The target is a DinB family protein from Paludibaculum. Its site is a largely helical surface of hydrophobic and charged side chains, bordered by a loop and the end of the chain.

Target sequence: MTAKNTEKQAIAVILTNRLAESGEKLAALAREYPEGKFETVPAAGTRTFGDVLRHVAFWNLYLAETVRGKKADGSANELPKSQYGTKTLAIRGLTESTSDAVAALRDLNGGLDAEKAAQAQGIVEHICEHYGQLAVYARLAGVVPPASRS

Starting minibinder, 71 residues: NNYAYALDDELFVRGARKLVDRYAPYMSISFLRKLIRLLEEVLKNSKSPRTRKEARELIREIRKIIEEKEQ

Computed backbone of the complex, before any changes:
């Protein structure tokens, strides 16, 4: 095993852990959010809380496909509400898609090239940006996210 | 796990910034004032100078937007 392969394995572990942690943190926030507000908007033109989860989950699956060398299709942009339309189903979509993306990264076993690393980092950023959005929704609804309690 | 709490406030402030930048024309004055109150809570609780600076800047911008809407 060369020094470059060991560095690729370290980067893959770091990105995989960040993906898992960010997904788990978002799911924990989602569990605290009121079911009755899941499908309403806080302001006109915004996504609902549920739509944001379906959107994040979609792109987690997109990453899993691209990391596995498949040709992913981004046109849907969100998981279908017909299949993920409740709080429980949207959160399941998030947690399962996160696990799938984590599994895809772990299965590379050090085969992470620069393009896949950039895509993985982009999805971690995507989760974190939407976590920030949903933290706003939560605070507007009077919910203190578990990680923000002091 | 104090680092996790500091990151949460930072992500909240940045999330609020993006929502305001994108959706401010559709936001009511009442909604914007509620955002200010939430950002003021960050100023009371956050120990991060960067997060506090970003929150103050966003409050200032939101107040300007409210003034424009009241005209």

The binder meets the site with its first two helices, and each round makes substitutions in the current lead, the best design so far. All structures and effects on binding here are computed predictions, not measurements.

## Round 1: Asp8Gln

Asp8Gln scores far below the starting design. In the binder's first helix, Asp8 forms a salt bridge with target Lys25 and hydrogen bonds to target Tyr131 and Ser148. Glutamine makes none of these and only grazes the site, probably because it is longer and uncharged.

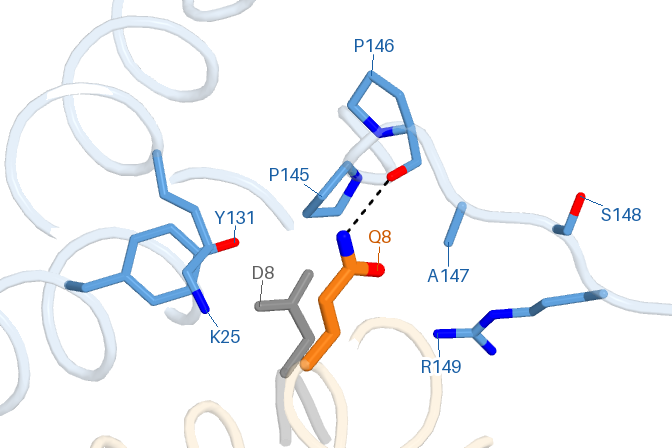
Asp8Gln, with the old side chain in gray, the new one in orange and target residues, including Lys25, Tyr131 and Ser148, in blue. The close-ups each come from a single predicted structure, whose polar contacts are dashed; the discussion ignores those that don't recur across predictions.

## Round 2: Tyr23Glu + Leu35Ala

With Tyr23Glu + Leu35Ala, predicted affinity falls sharply. Binder Tyr23 lies against target loop residues Gly45 and Thr46, while Leu35, in the binder's second helix, meets target Leu140. The variant cannot be placed reliably on the target. Lost hydrophobic surface is a plausible cause, but neither substitution can be singled out.

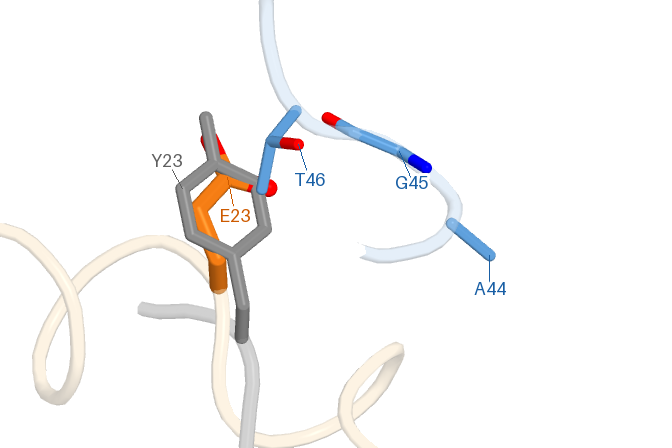
Tyr23Glu beside target Ala44, Gly45 and Thr46.

## Round 3: Asp8His

Asp8His ranks lower than the current lead, still the starting design. Histidine hydrogen bonds to target Tyr131 and Arg139, but gives up aspartate's links to target Lys25 and Ser148. Hydrogen bonding alone apparently does not replace a compact negative charge.

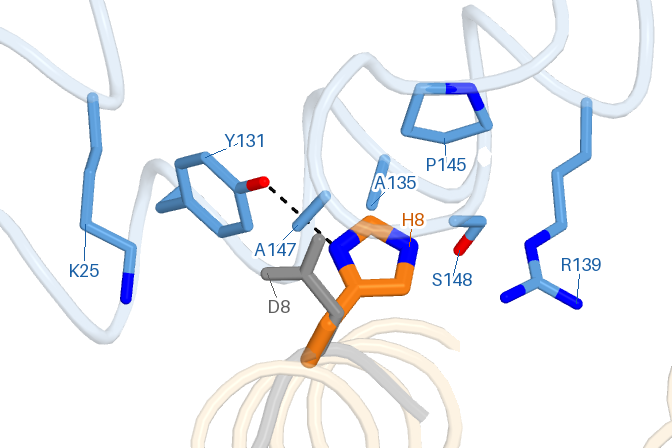
Asp8His among target Lys25, Tyr131, Arg139 and Pro145.

## Round 4: Ala4Glu

Ala4Glu scores about level with the current lead and is not kept. Alanine, early in the first helix, only skims target Lys25 and Ala147. Glutamate could in principle pair with that lysine, but it too makes only slight contact, which fits the unchanged ranking.

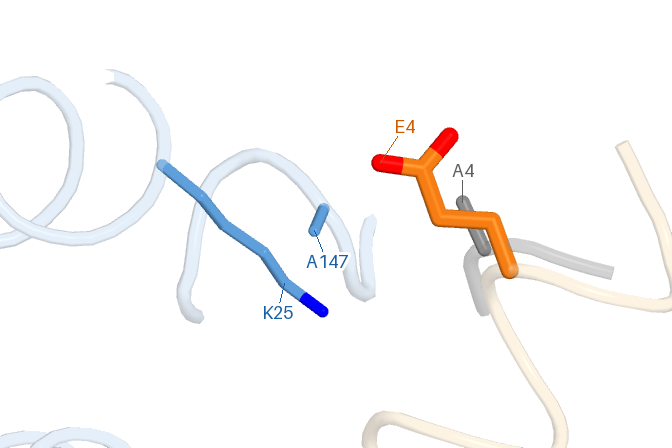
Ala4Glu with target Lys25 and Ala147.

## Round 5: Leu19Phe

Predicted affinity falls steeply with Leu19Phe. Leucine, in the first helix, rests against target Gln133 and Val136, whereas phenylalanine contacts target Thr46 and Tyr137 instead. Both side chains are hydrophobic, so the likely problem is shape: the ring may be too bulky to sit where leucine does.

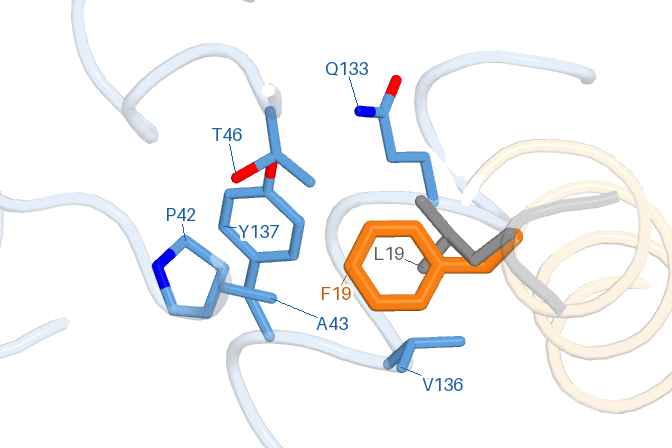
Leu19Phe amid target Thr46, Gln133, Val136 and Tyr137.

## Round 6: Tyr5Met

Tyr5Met leaves the ranking essentially unchanged, and the current lead stays. Binder Tyr5 lies along target Ala147 and Ser148 and hydrogen bonds to the backbone of target Arg149. Methionine hardly reaches this stretch, and binder Asp9 also loses its salt bridge to target Arg139. These contacts seem to contribute little, though a new one between binder Leu19 and target Tyr137 may compensate.

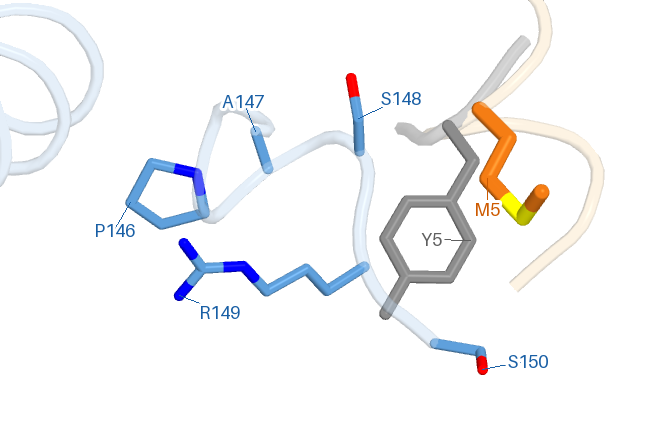
Tyr5Met along target Ala147, Ser148 and Arg149.

## Round 7: Phe12Tyr + Tyr23Ile

The pair Phe12Tyr + Tyr23Ile ranks much lower. Both positions keep their target partners: Ala135, Val136 and Arg139 for position 12, and Gly45 and Thr46 for position 23. Some contacts elsewhere disappear, including binder Phe31 against target Pro42. Burying a hydroxyl at 12 or removing the ring at 23 could be costly, but the contacts do not settle which.

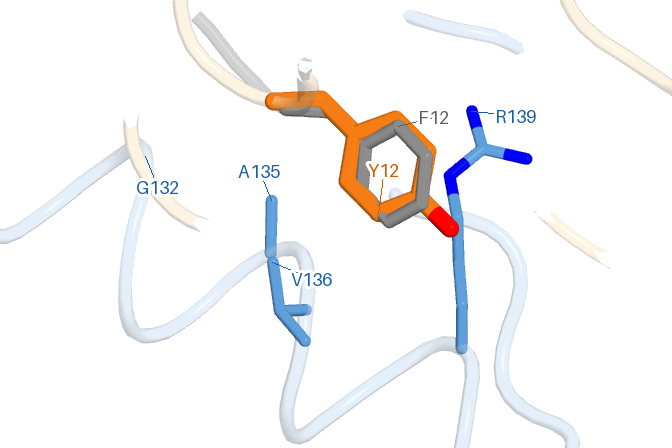
Phe12Tyr facing target Ala135, Val136 and Arg139.

## Round 8: Asp8Asn + Tyr26Asp

Asp8Asn + Tyr26Asp scores below the current lead. Asparagine is nearly aspartate's shape without the charge, and it keeps neither the salt bridge nor the hydrogen bonds. Binder position 26 stays against target Ala44. This fits a need for charge at position 8, although the second substitution may also contribute.

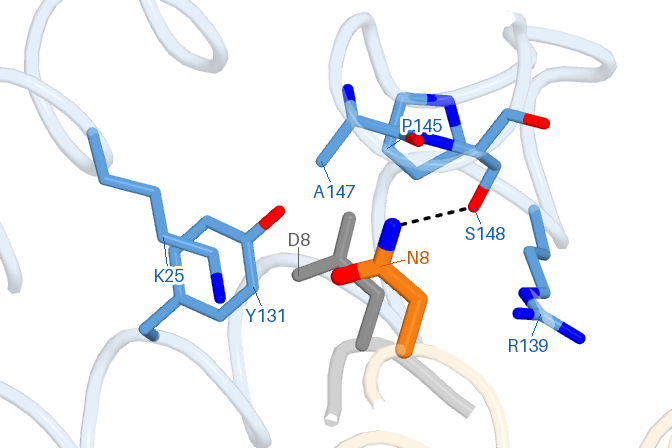
Asp8Asn with target Lys25, Tyr131, Arg139 and Ser148.

## Round 9: Phe31Tyr + Leu38Tyr

Phe31Tyr + Leu38Tyr brings a large fall in predicted affinity. In the second helix, binder Phe31 spans target Pro42, Ala43 and Leu140, and tyrosine retains only the last. Binder Tyr38 keeps leucine's contacts with target Arg139 and Leu140 and adds a hydrogen bond to the arginine's backbone. This largely nonpolar patch may be a poor fit for larger, more polar side chains.

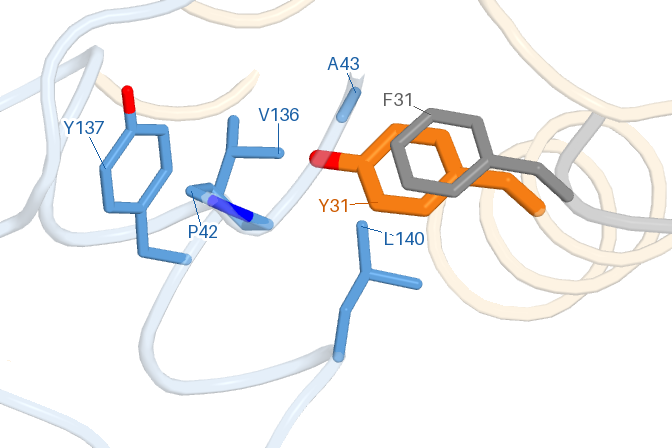
Phe31Tyr near target Pro42, Ala43 and Leu140.

## Round 10: Phe31Pro

The design ranks lower with Phe31Pro. Of the ring's contacts, only a faint one with target Leu140 survives, and binder Leu19 loses its packing against target Gln133 and Val136. Proline offers less surface and lacks a backbone NH, so it may also disturb the helix.

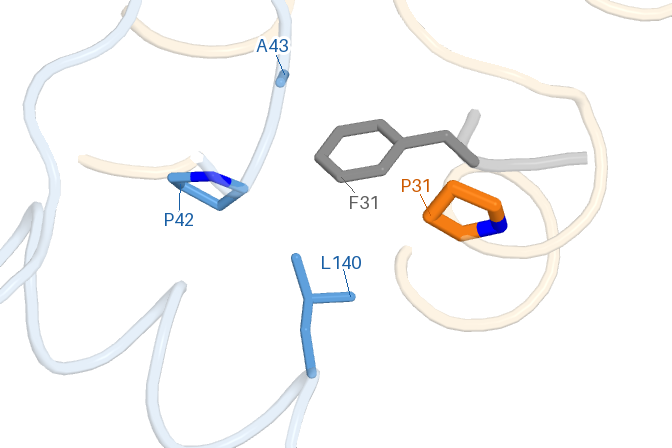
Phe31Pro with target Pro42, Ala43 and Leu140.

## Round 11: Tyr26Gly

Tyr26Gly scores above the starting design and becomes the current lead. Tyrosine, late in the first helix, leans on target Ala44, which glycine scarcely touches. Meanwhile, binder Tyr5 gains packing and a backbone hydrogen bond with target Ser150. Removing the ring may let the binder settle differently, but the local contacts do not explain the gain.

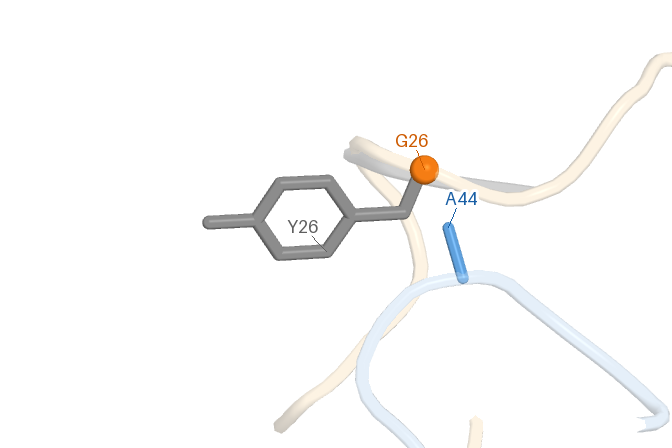
Tyr26Gly next to target Ala44.

## Round 12: Asp8Leu

Asp8Leu ranks far lower than the new lead. In that lead, binder Asp8 pairs with target Arg139 and hydrogen bonds to target Tyr131 and Ser148. Leucine fits against target Tyr131 and Ala147 but cannot make the polar interactions, which suggests that filling the space is not enough.

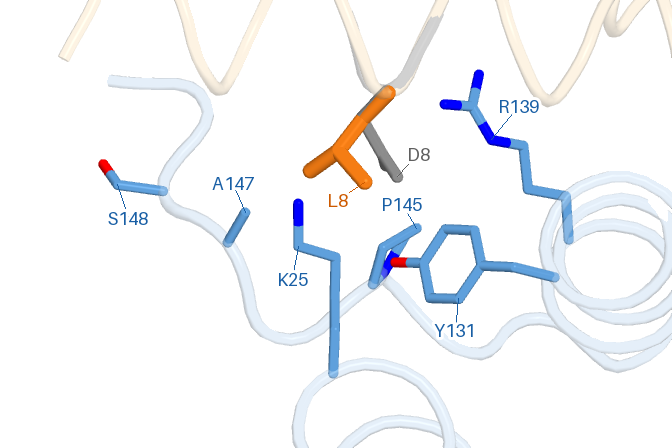
Asp8Leu among target Tyr131, Arg139, Ala147 and Ser148.

## Round 13: Leu7Tyr

Predicted affinity rises with Leu7Tyr, which joins Tyr26Gly in the current lead. From the first helix, leucine just brushes target Lys25, while the longer tyrosine also lightly touches target Arg18 and Cys128. Binder Phe31 regains a contact with target Pro42 lost in round 11, while binder Tyr5 loses its hydrogen bonds to the target backbone. Extra coverage at the rim may help, though the evidence is thin.

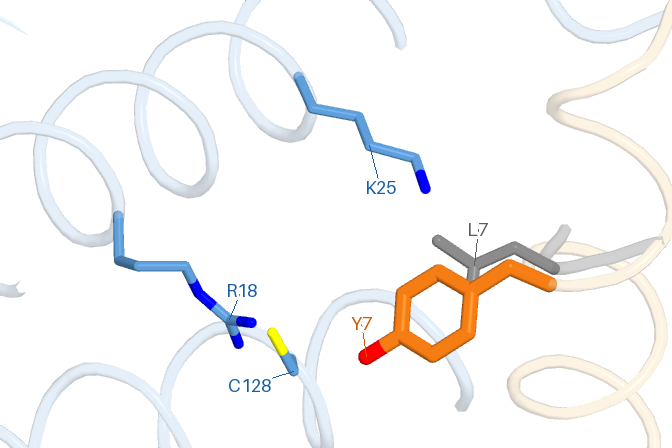
Leu7Tyr with target Arg18, Lys25 and Cys128.

## Round 14: Ala16Ser + Leu38Tyr

Together, Ala16Ser + Leu38Tyr score far below the current lead. Binder position 16 only grazes target Val136 either way. Binder Tyr38 again hydrogen bonds to the backbone of target Arg139, but now loses leucine's contact with target Leu140. Both variants carrying Leu38Tyr fare badly, which makes it a suspect, although it is never tested alone.

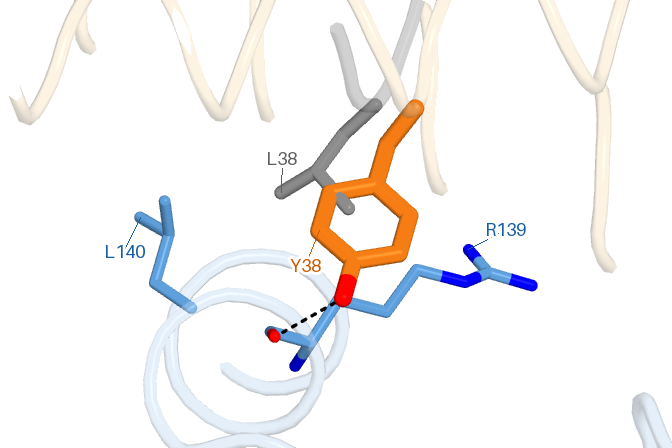
Leu38Tyr beside target Arg139 and Leu140.

## Round 15: Asn1Ser + Asp9Leu

Asn1Ser + Asp9Leu ranks higher, and both substitutions are carried forward. Neither old residue has a stable target contact by this stage. Serine, at the binder's tip, lightly touches target Ser150, and leucine skims target Arg139 and Ser148. Binder Asp8 regains a salt bridge with target Arg139. Removing the neighboring negative charge may favor that pairing, but the two substitutions cannot be separated.

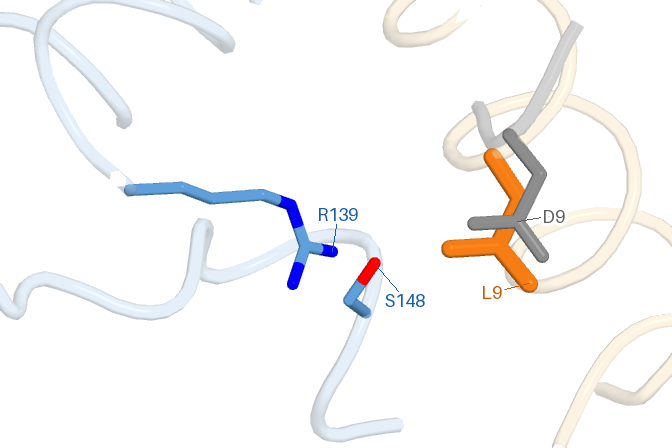
Asp9Leu near target Arg139 and Ser148.

## Round 16: Leu19Asp

With Leu19Asp, predicted affinity falls a long way. Binder Leu19 nestles against target Gln133, Val136 and Tyr137, all of which aspartate hardly reaches. It probably loses hydrophobic packing and also pays for placing a charge on a mostly nonpolar surface.

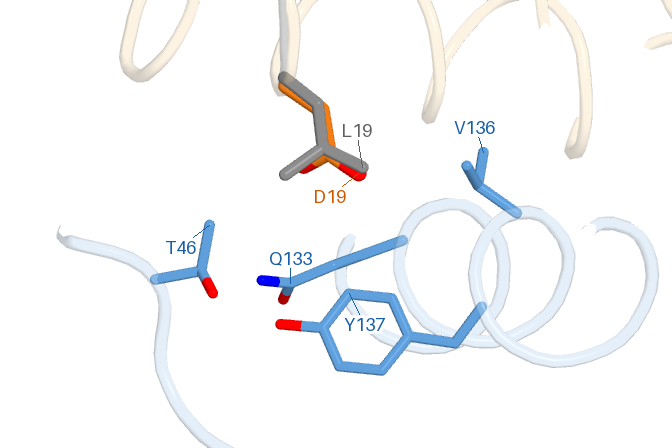
Leu19Asp facing target Gln133, Val136 and Tyr137.

## What this target wants

The best design carries Asn1Ser + Leu7Tyr + Asp9Leu + Tyr26Gly and ranks far higher than the start, with a confidently predicted interface.

Final sequence: SNYAYAYDLELFVRGARKLVDRYAPGMSISFLRKLIRLLEEVLKNSKSPRTRKEARELIREIRKIIEEKEQ

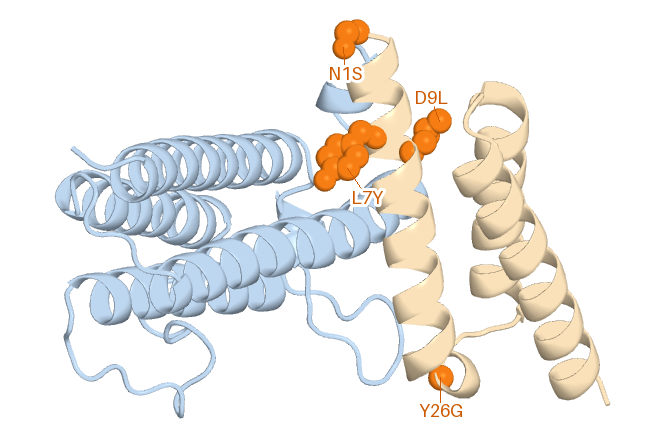
The final complex, with the target in pale blue, the binder in pale orange and side chains that differ from the start as orange spheres.

The predictions favor a short, negatively charged anchor at binder position 8, where aspartate bridges target Lys25 and Arg139 and hydrogen bonds to target Tyr131 and Ser148. At position 19 they favor leucine over either an aromatic ring or an acid.

The remaining packing comes mainly from binder Phe12 on target Ala135, Val136 and Arg139, binder Tyr23 on the target loop, and binder Phe31 and Leu38 around target Leu140. The predictions support keeping these aromatic and aliphatic side chains, along with binder Leu35, though mostly on evidence from paired substitutions. Binder Leu11 on target Tyr131 and binder Lys18 paired with target Glu129 also belong to the interface but go untested.

The predicted gains come at the edges of the binder's interface: glycine at 26, tyrosine at 7, and serine at 1 together with leucine at 9. What the predictions disfavor is removing the charge at 8, adding bulk or charge at 19, placing proline at 31 and, less certainly, putting tyrosine at 12, 31 or 38.